User: A binder for this target has to solve a mixed chemical problem. The site is a greasy groove between helices, edged with charged side chains, many of them arginines. The binder must fill the groove without burying a charge there, and still suit that rim. The target is an RNA polymerase sigma factor from Acidimicrobiales, and the binder is a 64-residue miniprotein. Here are the two sequences.

Target: MTTDADIDATPASSDEGAFALIVEEHSAAVYRLARSVVRDPALADDVTQDTFIKVWKHLDSFRGESSLRSWILRIAHNTAVSTLRKIRDSATDPAKLPEVSDPIGTTRVVEGRIAADELRDALEELDELTRSIVVLREVEGMSYDDIASTLDVPIPTVKTRLLRARRRLATMLDEWRPDGAMS
Starting binder: MSKKKKKKLVELLKELKNIYLEANKIAEEFGEDDEDKLDEYLDYRDIGEKKEAVKEFFILALDN

In silico complex, binder last:
């Protein structure tokens, strides 16, 4: 039921109601794609908000040349990349900042290192475009065509980067040990 | 994070590794150009639950 409602042509009955449904349906995907680009949860929230502001402004321009999801995620990716570039241009690289105020309930206990942290570390070894491809494929289940349309890259680029990313991730995860990071 | 959630995440990590090794093997056998057949083959092999485990694992990594 919900999938068909989101794919229909431009909503005509209630702009605010139709937009609320679009936000409800797509906000998690937008956040996760933004998170794969900017890494910072607060920035990913900002990107998510900016994305839906842009969707609201430009929904009338959507012509159905791609799925609505792909169109929204393209806006999200472009917004996230723009945000990332502005931060890197205006600051000393924040990726080098140590974790200065670690919460008491740290998830970084060596023996219990969270597998999610290991995957996040492995994803950060990939370039931004490759990370986006992996997330769109593995989380959103998008076809190669839809990923290519979303990221504005050729389909062969999607295929090659996904294959290489899966090999890289498998290698990095094969080296992982329960008591902490490997190489 | 609780001990039970840590054990679940370790199992998901093992599933992700195995899924990627299998997917790359299948892509080599069917050719990289046939995405539709690759996806159909993975579903035929009853790997669908493993795809959901991969999705859960990525969601945990991205939402935290």
């Amino acid at each position: 039921m919900t999938t068909d409602a989101d794919i229909d042509a431009t909503p005509a009955s209630s702009d605010e109601g139709a937009f609320a449904l679009i936000v409800e349906e797509h906000s998690a995907a937008v956040y996760r794609l933004a998170r794969s680009v900017v890494r910072d949860p607060a920035l990913a929230d900002d990107v998510t908000q900016d994305t839906f502001i842009k969707v609201w402004k430009h929904l009338d321009s959507f012509r159905g040349e791609s799925s609505l999801r792909s169109w929204i995620l393209r806006i999200a990716h472009n917004t996230a990349v723009s945000t990332l570039r502005k931060i890197r241009d205006s600051a000393t690289d924040p990726a080098k900042l140590p974790e200065v105020s670690d919460p008491i309930g740290t998830t970084r206990v060596v023996e219990g290192r969270i597998a999610a942290d290991e995957l996040r570390d492995a994803l950060e070894e990939l370039d931004e475009l490759t990370r986006s491809i992996v997330v769109l494929r593995e989380v959103e289940g998008m076809s190669y065509d839809d990923i290519a349309s979303t990221l504005d890259v050729p389909i062969p680029t999607v295929k090659t980067r996904l294959l290489r990313a899966r090999r890289r991730l498998a290698t990095m995860l094969d080296e992982w040990r329960p008591d902490g990071a490997m190489s | 994070m609780s001990k039970k959630k840590k054990k679940k995440l370790v199992e998901l990590l093992k599933e992700l590794k195995n899924i990627y090794l299998e997917a790359n093997k299948i892509a080599e056998e069917f050719g990289e150009d046939d995405e539709d057949k690759l996806d159909e083959y993975l579903d035929y092999r009853d790997i669908g639950e493993k795809k959901e485990a991969v999705k859960e694992f990525f969601i945990l990594a991205l939402d935290n």

How does the starting design meet the site?

Reply: Keep in mind that every structure here, and every gain, loss or tie, is calculated rather than measured. In the model, helix 1 of the binder lies along the target's A115, L173 and W176. Helix 3 puts F57 and F58 into the greasy part, around the target's L119, L123, V134 and V139. At the rim, the binder's E35 and D39 pair with the target's R137, and D63 pairs with R32.

User: Start with V10L and F58R together. If they were the only differences from the current lead, would binding remain the same?

Reply: No, it is predicted to decrease, so the starting design stays the lead. F58, on helix 3, sits against the target's L119, L123, V134, E138 and V139; V10, on helix 1, only grazes W176. The model finds no reliable placement for the variant. R58 would bring a charge to a largely greasy pocket, a likely problem, but this round can't separate the two substitutions.

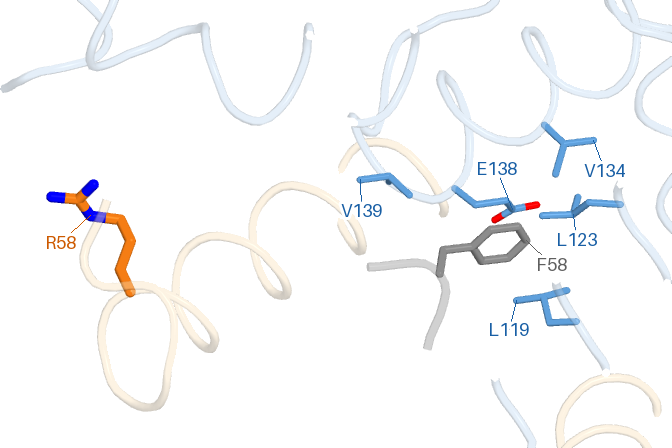
Close-up of F58R laid onto the earlier design's pose, with the old side chain gray, the new one orange, and the target's L119, L123, V134, E138 and V139 blue. Each close-up shows one of several predicted models, with close polar atoms joined by dashes; a bond that most other predictions lack is treated as absent in the text.

User: Do L9V, D33Q and I59Y, made together, undermine what the current lead already does well?

Reply: Yes, by prediction they undermine it, and the lead stands. L9 on helix 1 rests on the target's A115, I59 on helix 3 covers R32 and V139, and D33, in a loop, makes only slight contact with K159. No trustworthy pose emerges for the trio, so the contacts don't show which substitution does the harm.

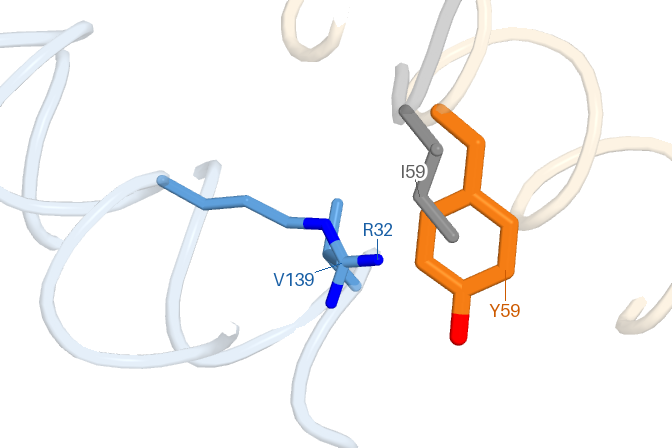
Close-up of I59Y, with the target's R32 and V139.

User: Characterise the binding outcome of Y20P, E32R and E35D.

Reply: Impaired binding, according to the model; the lead is unchanged. Y20, on helix 1, hydrogen-bonds to the target's E138 and lies against R166 and L169. E35, on helix 2, has a salt bridge with R137, while E32 is only near L163. The variant's placement is uncertain. Proline tends to disrupt a helix, so P20 is a plausible culprit, though the other two can't be cleared.

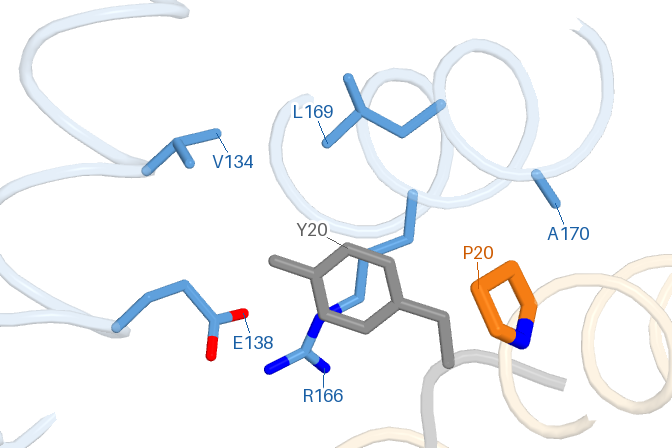
Close-up of Y20P, with the target's V134, E138, R166, L169 and A170.

User: Could K55F cost the binder some of its grip on the target?

Reply: Yes, the grip is expected to loosen, and K55 stays. That lysine, on helix 3, lies along the target's V139. With F55 the model offers no dependable pose, so there are no new contacts to compare. The substitution swaps a flexible, charged chain for a rigid aromatic one, but why that hurts here isn't shown.

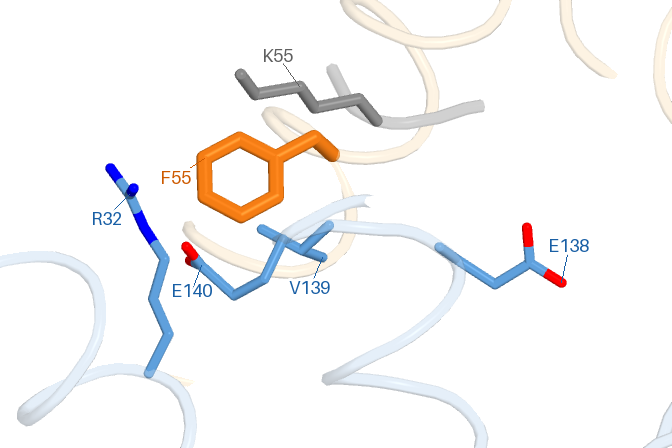
Close-up of K55F laid onto the earlier design's pose, with the target's R32, E138, V139 and E140.

User: Would the K55R, D63E variant bind the target weaker than the current lead, or stronger?

Reply: Probably neither; the two are predicted to be roughly equal, and the lead is kept. R55 still covers the target's V139 and adds a hydrogen bond to its backbone, but it brings a positive charge close to R32. E63, on helix 3, loses D63's salt bridge with R32. Elsewhere, the binder's D36 gains a salt bridge with K159. Gains and losses may simply cancel.

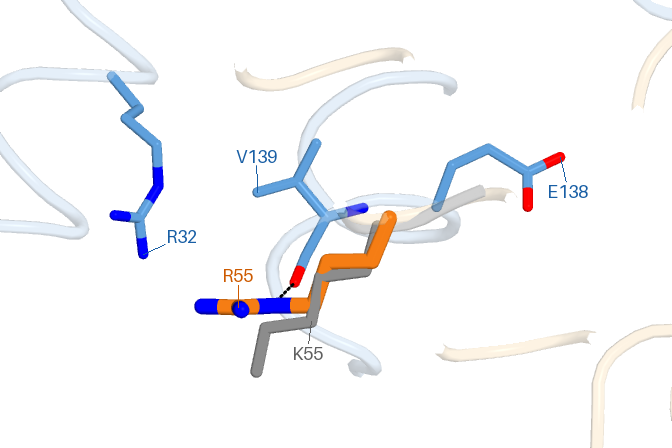
Close-up of K55R, with the target's R32, E138 and V139.

User: Now K17L, N18D and A61V. If they were the only differences from the current lead, would binding remain the same?

Reply: No, it is predicted to increase, and all three substitutions are carried forward. On helix 1, K17 gives up a salt bridge with the target's D174, while L17 reaches A170, L173, D174 and R177. On helix 3, V61 extends A61's contact with L119 to A116 and R120. Position 18 touches nothing steadily before or after. More greasy surface is covered, which may explain the gain, but the three shares can't be divided.

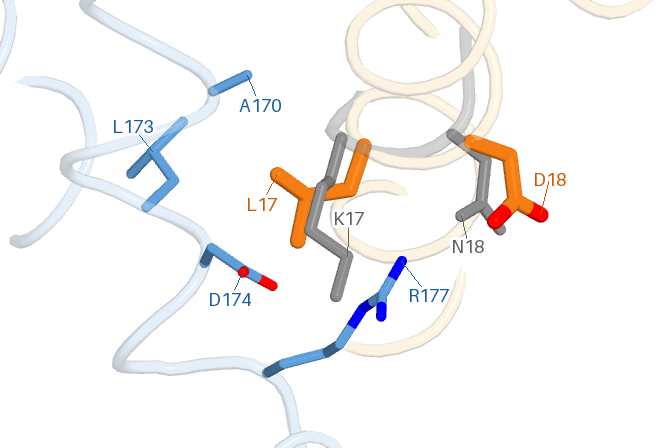
Close-up of K17L and N18D, with the target's A170, L173, D174 and R177.

User: Does L62R undermine what the current lead already does well?

Reply: Yes, badly, by prediction; L62 remains. Near the end of helix 3, L62 lies against the target's R32 and V135, and its backbone hydrogen-bonds to R35. The model can't place the variant with confidence. R62 would add a positive charge beside two target arginines, so repulsion is a reasonable inference.

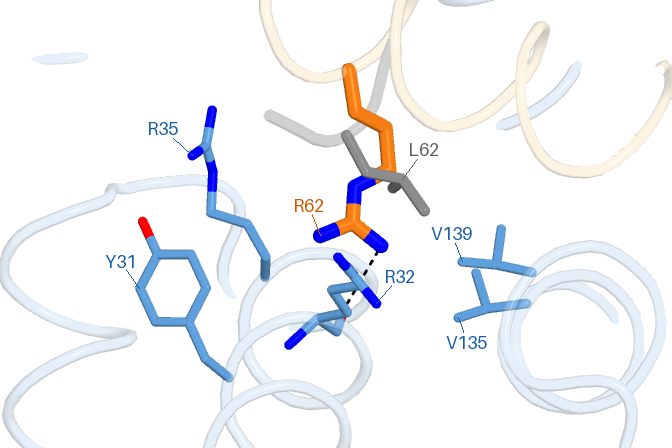
Close-up of L62R, with the target's Y31, R32, R35, V135 and V139.

User: Characterise the binding outcome of K6Q with E11Q.

Reply: Much improved binding, in the model's estimate, and both substitutions join the lead. On helix 1, K6 merely grazes the target's G112, whereas Q6 hydrogen-bonds to that residue's backbone and touches A115. Position 11 has no steady contact in either version. The binder also resettles: K14 now meets L173, and L17 moves toward R166 and L169. Q6's new contacts may help, but the pair is not tested apart.

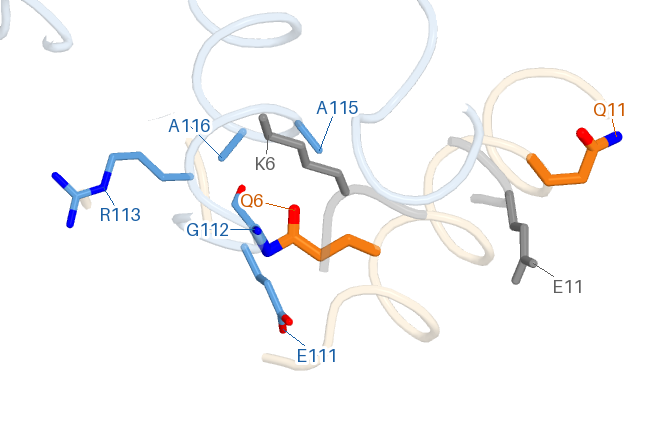
Close-up of K6Q and E11Q, the old binder laid onto the new pose, with the target's E111, G112, R113, A115 and A116.

User: Could V10L, this time alone, cost the binder some of its grip on the target?

Reply: Yes, the grip is predicted to loosen greatly, so V10 stays. V10 now touches the target's A115 and W176; L10 keeps only W176. The binder shifts, and Q6 loses A115 while K14 loses L173. L13 and L17 pick up other contacts, yet these don't make up for it. Leucine is larger than valine, and perhaps too bulky for this spot.

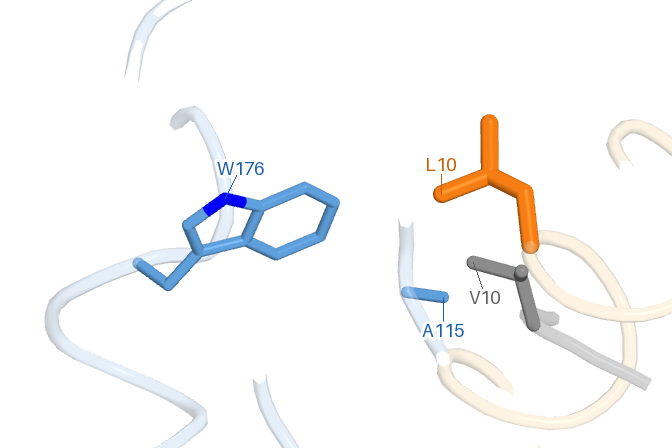
Close-up of V10L, the old binder laid onto the new pose, with the target's A115 and W176.

User: Would the L17P variant bind the target weaker than the current lead, or stronger?

Reply: Weaker, most likely, so L17 is kept. L17 rests on the target's R166, L169 and A170. P17 still finds A170, L173 and R177, but the binder moves, and Q6 and K14 lose their contacts with A115 and L173. A proline within helix 1 probably disturbs the helix itself, which would explain why the harm spreads beyond one side chain.

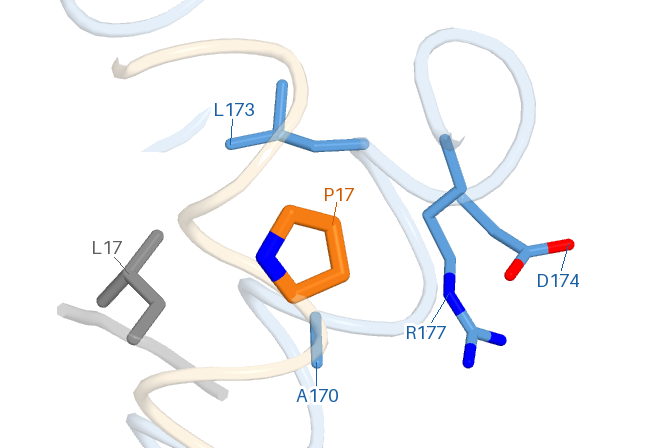
Close-up of L17P, the old binder laid onto the new pose, with the target's A170, L173, D174 and R177.

User: If F57L and I59K were the only differences from the current lead, would binding remain the same?

Reply: No, it is predicted to decrease sharply, and neither is adopted. On helix 3, F57 covers the target's A115 and L119, but L57 holds only L119. K59 keeps I59's contacts with R32 and V139, though its charge sits near that arginine. The loss of aromatic surface at 57 is one possible reason; this round alone can't say which substitution matters.

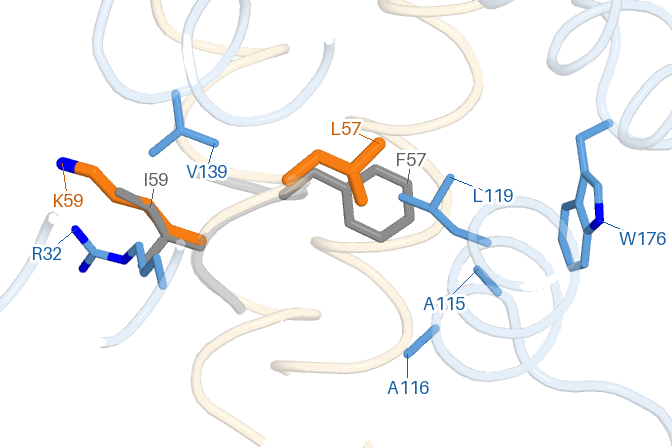
Close-up of I59K and F57L, with the target's R32, A115, A116, L119, V139 and W176.

User: Does Q6E undermine what the current lead already does well?

Reply: Yes, by prediction it does, and Q6 stays. Q6's side chain hydrogen-bonds to the backbone of the target's G112 and touches A115. E6 still meets G112, but without that hydrogen bond. The binder shifts too, and L17 leaves R166 and L169. The neutral amide seems to suit this place better than a negative charge.

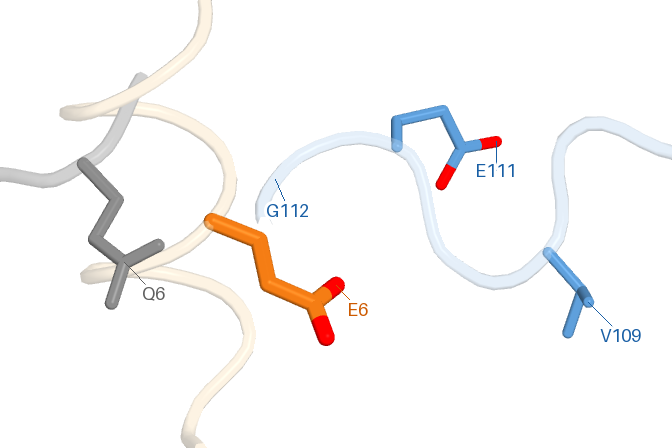
Close-up of Q6E, the old binder laid onto the new pose, with the target's V109, E111 and G112.

User: Characterise the binding outcome of K14I.

Reply: Improved binding, as modelled, and K14I enters the lead. On helix 1, K14 touches the target's L173 but holds its positive charge close to R177. I14 keeps L173 and adds W176 and R177. Removing the like charge while adding greasy contact is a likely reason.

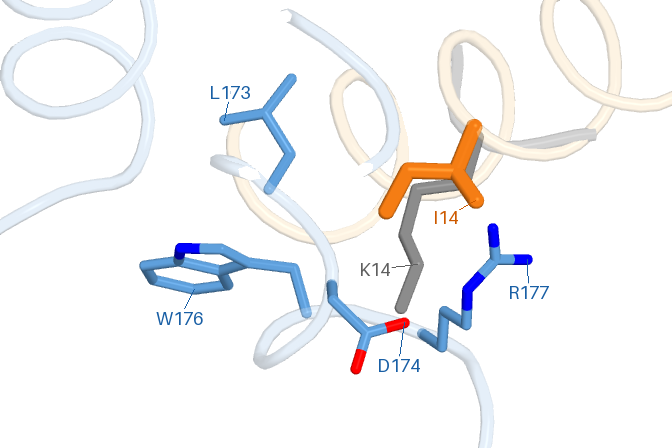
Close-up of K14I, with the target's L173, D174, W176 and R177.

User: Could Q11E cost the binder some of its grip on the target?

Reply: No, the grip is expected to stay about as it is, and the lead keeps Q11. In this lead, Q11's side chain hydrogen-bonds to the backbone of the target's W176 and rests on P178. E11 keeps only P178. The contacts show nothing that makes up for the lost hydrogen bond, so the tie is unexplained.

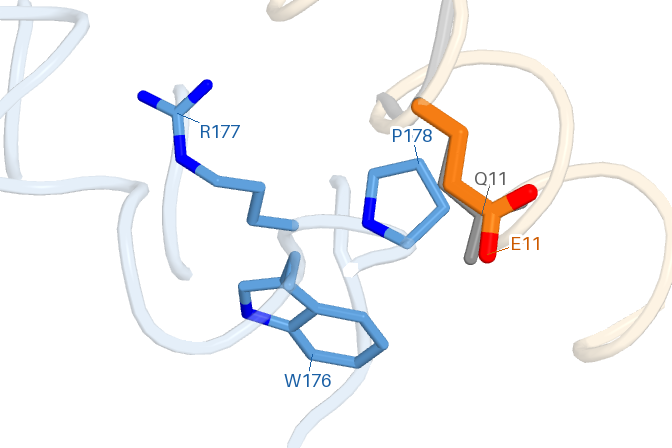
Close-up of Q11E, with the target's W176, R177 and P178.

User: Would the variant with I59K alone bind the target weaker than the current lead, or stronger?

Reply: Probably neither; they are predicted to be roughly equal, and I59 stays. K59 still reaches the target's R32 and V139, even with its charge near R32. Lysine's long carbon chain may preserve enough contact. This also suggests that F57L did most of the damage when the two were paired, although K14I has since changed the background.

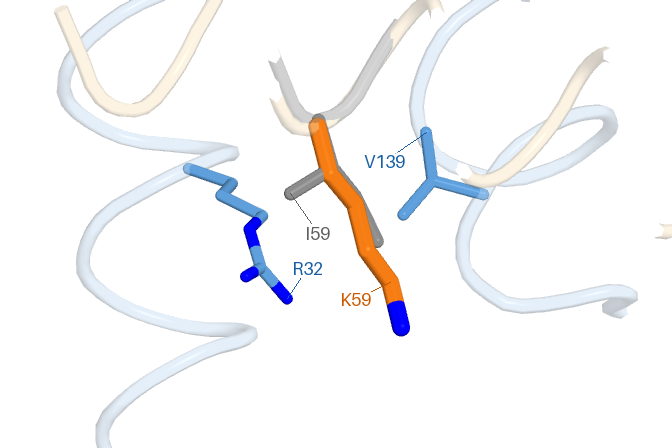
Close-up of I59K, with the target's R32 and V139.

User: Which design is the overall best, then?

Reply: It is the lead that K14I completed, carrying K6Q, E11Q, K14I, K17L, N18D and A61V. It is predicted to bind far better than the starting design.

Final binder: MSKKKQKKLVQLLIELLDIYLEANKIAEEFGEDDEDKLDEYLDYRDIGEKKEAVKEFFILVLDN

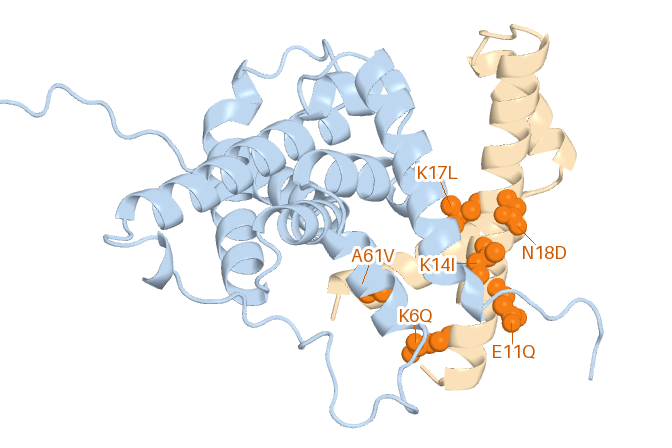
The whole final complex, target pale blue and binder pale orange, with the side chains that differ from the start as orange spheres.

User: So what does this target want from a binder?

Reply: The predictions favor two greasy helices with a polar edge. On helix 1, V10, L13, I14 and L17 face the target's A115, L119, L173, W176 and their neighbors. Position 10 wants valine rather than leucine, and position 14 prefers isoleucine to lysine. Leucine at 17 arrived in a winning group, and proline there is disfavored. Position 6 suits glutamine better than glutamate, while 11 accepts either.

On helix 3, keep L62, and keep F57 and F58 as aromatic groups over the target's A115, L119 and L123; the evidence for both phenylalanines comes from paired substitutions. V61 also arrived in a group, so its own share is unknown. Position 55 takes lysine, and apparently arginine, but not phenylalanine; 59 tolerates isoleucine or lysine.

At the rim, acids fit the target's arginines: D18 with R177, D39 with R137 and D63 with R32. D63E, tested alongside K55R, cost nothing overall, so that last pairing may not be critical. What to avoid is proline within helix 1, an arginine at 62 beside R32 and R35, and, probably, a charge at 58 in the greasy pocket.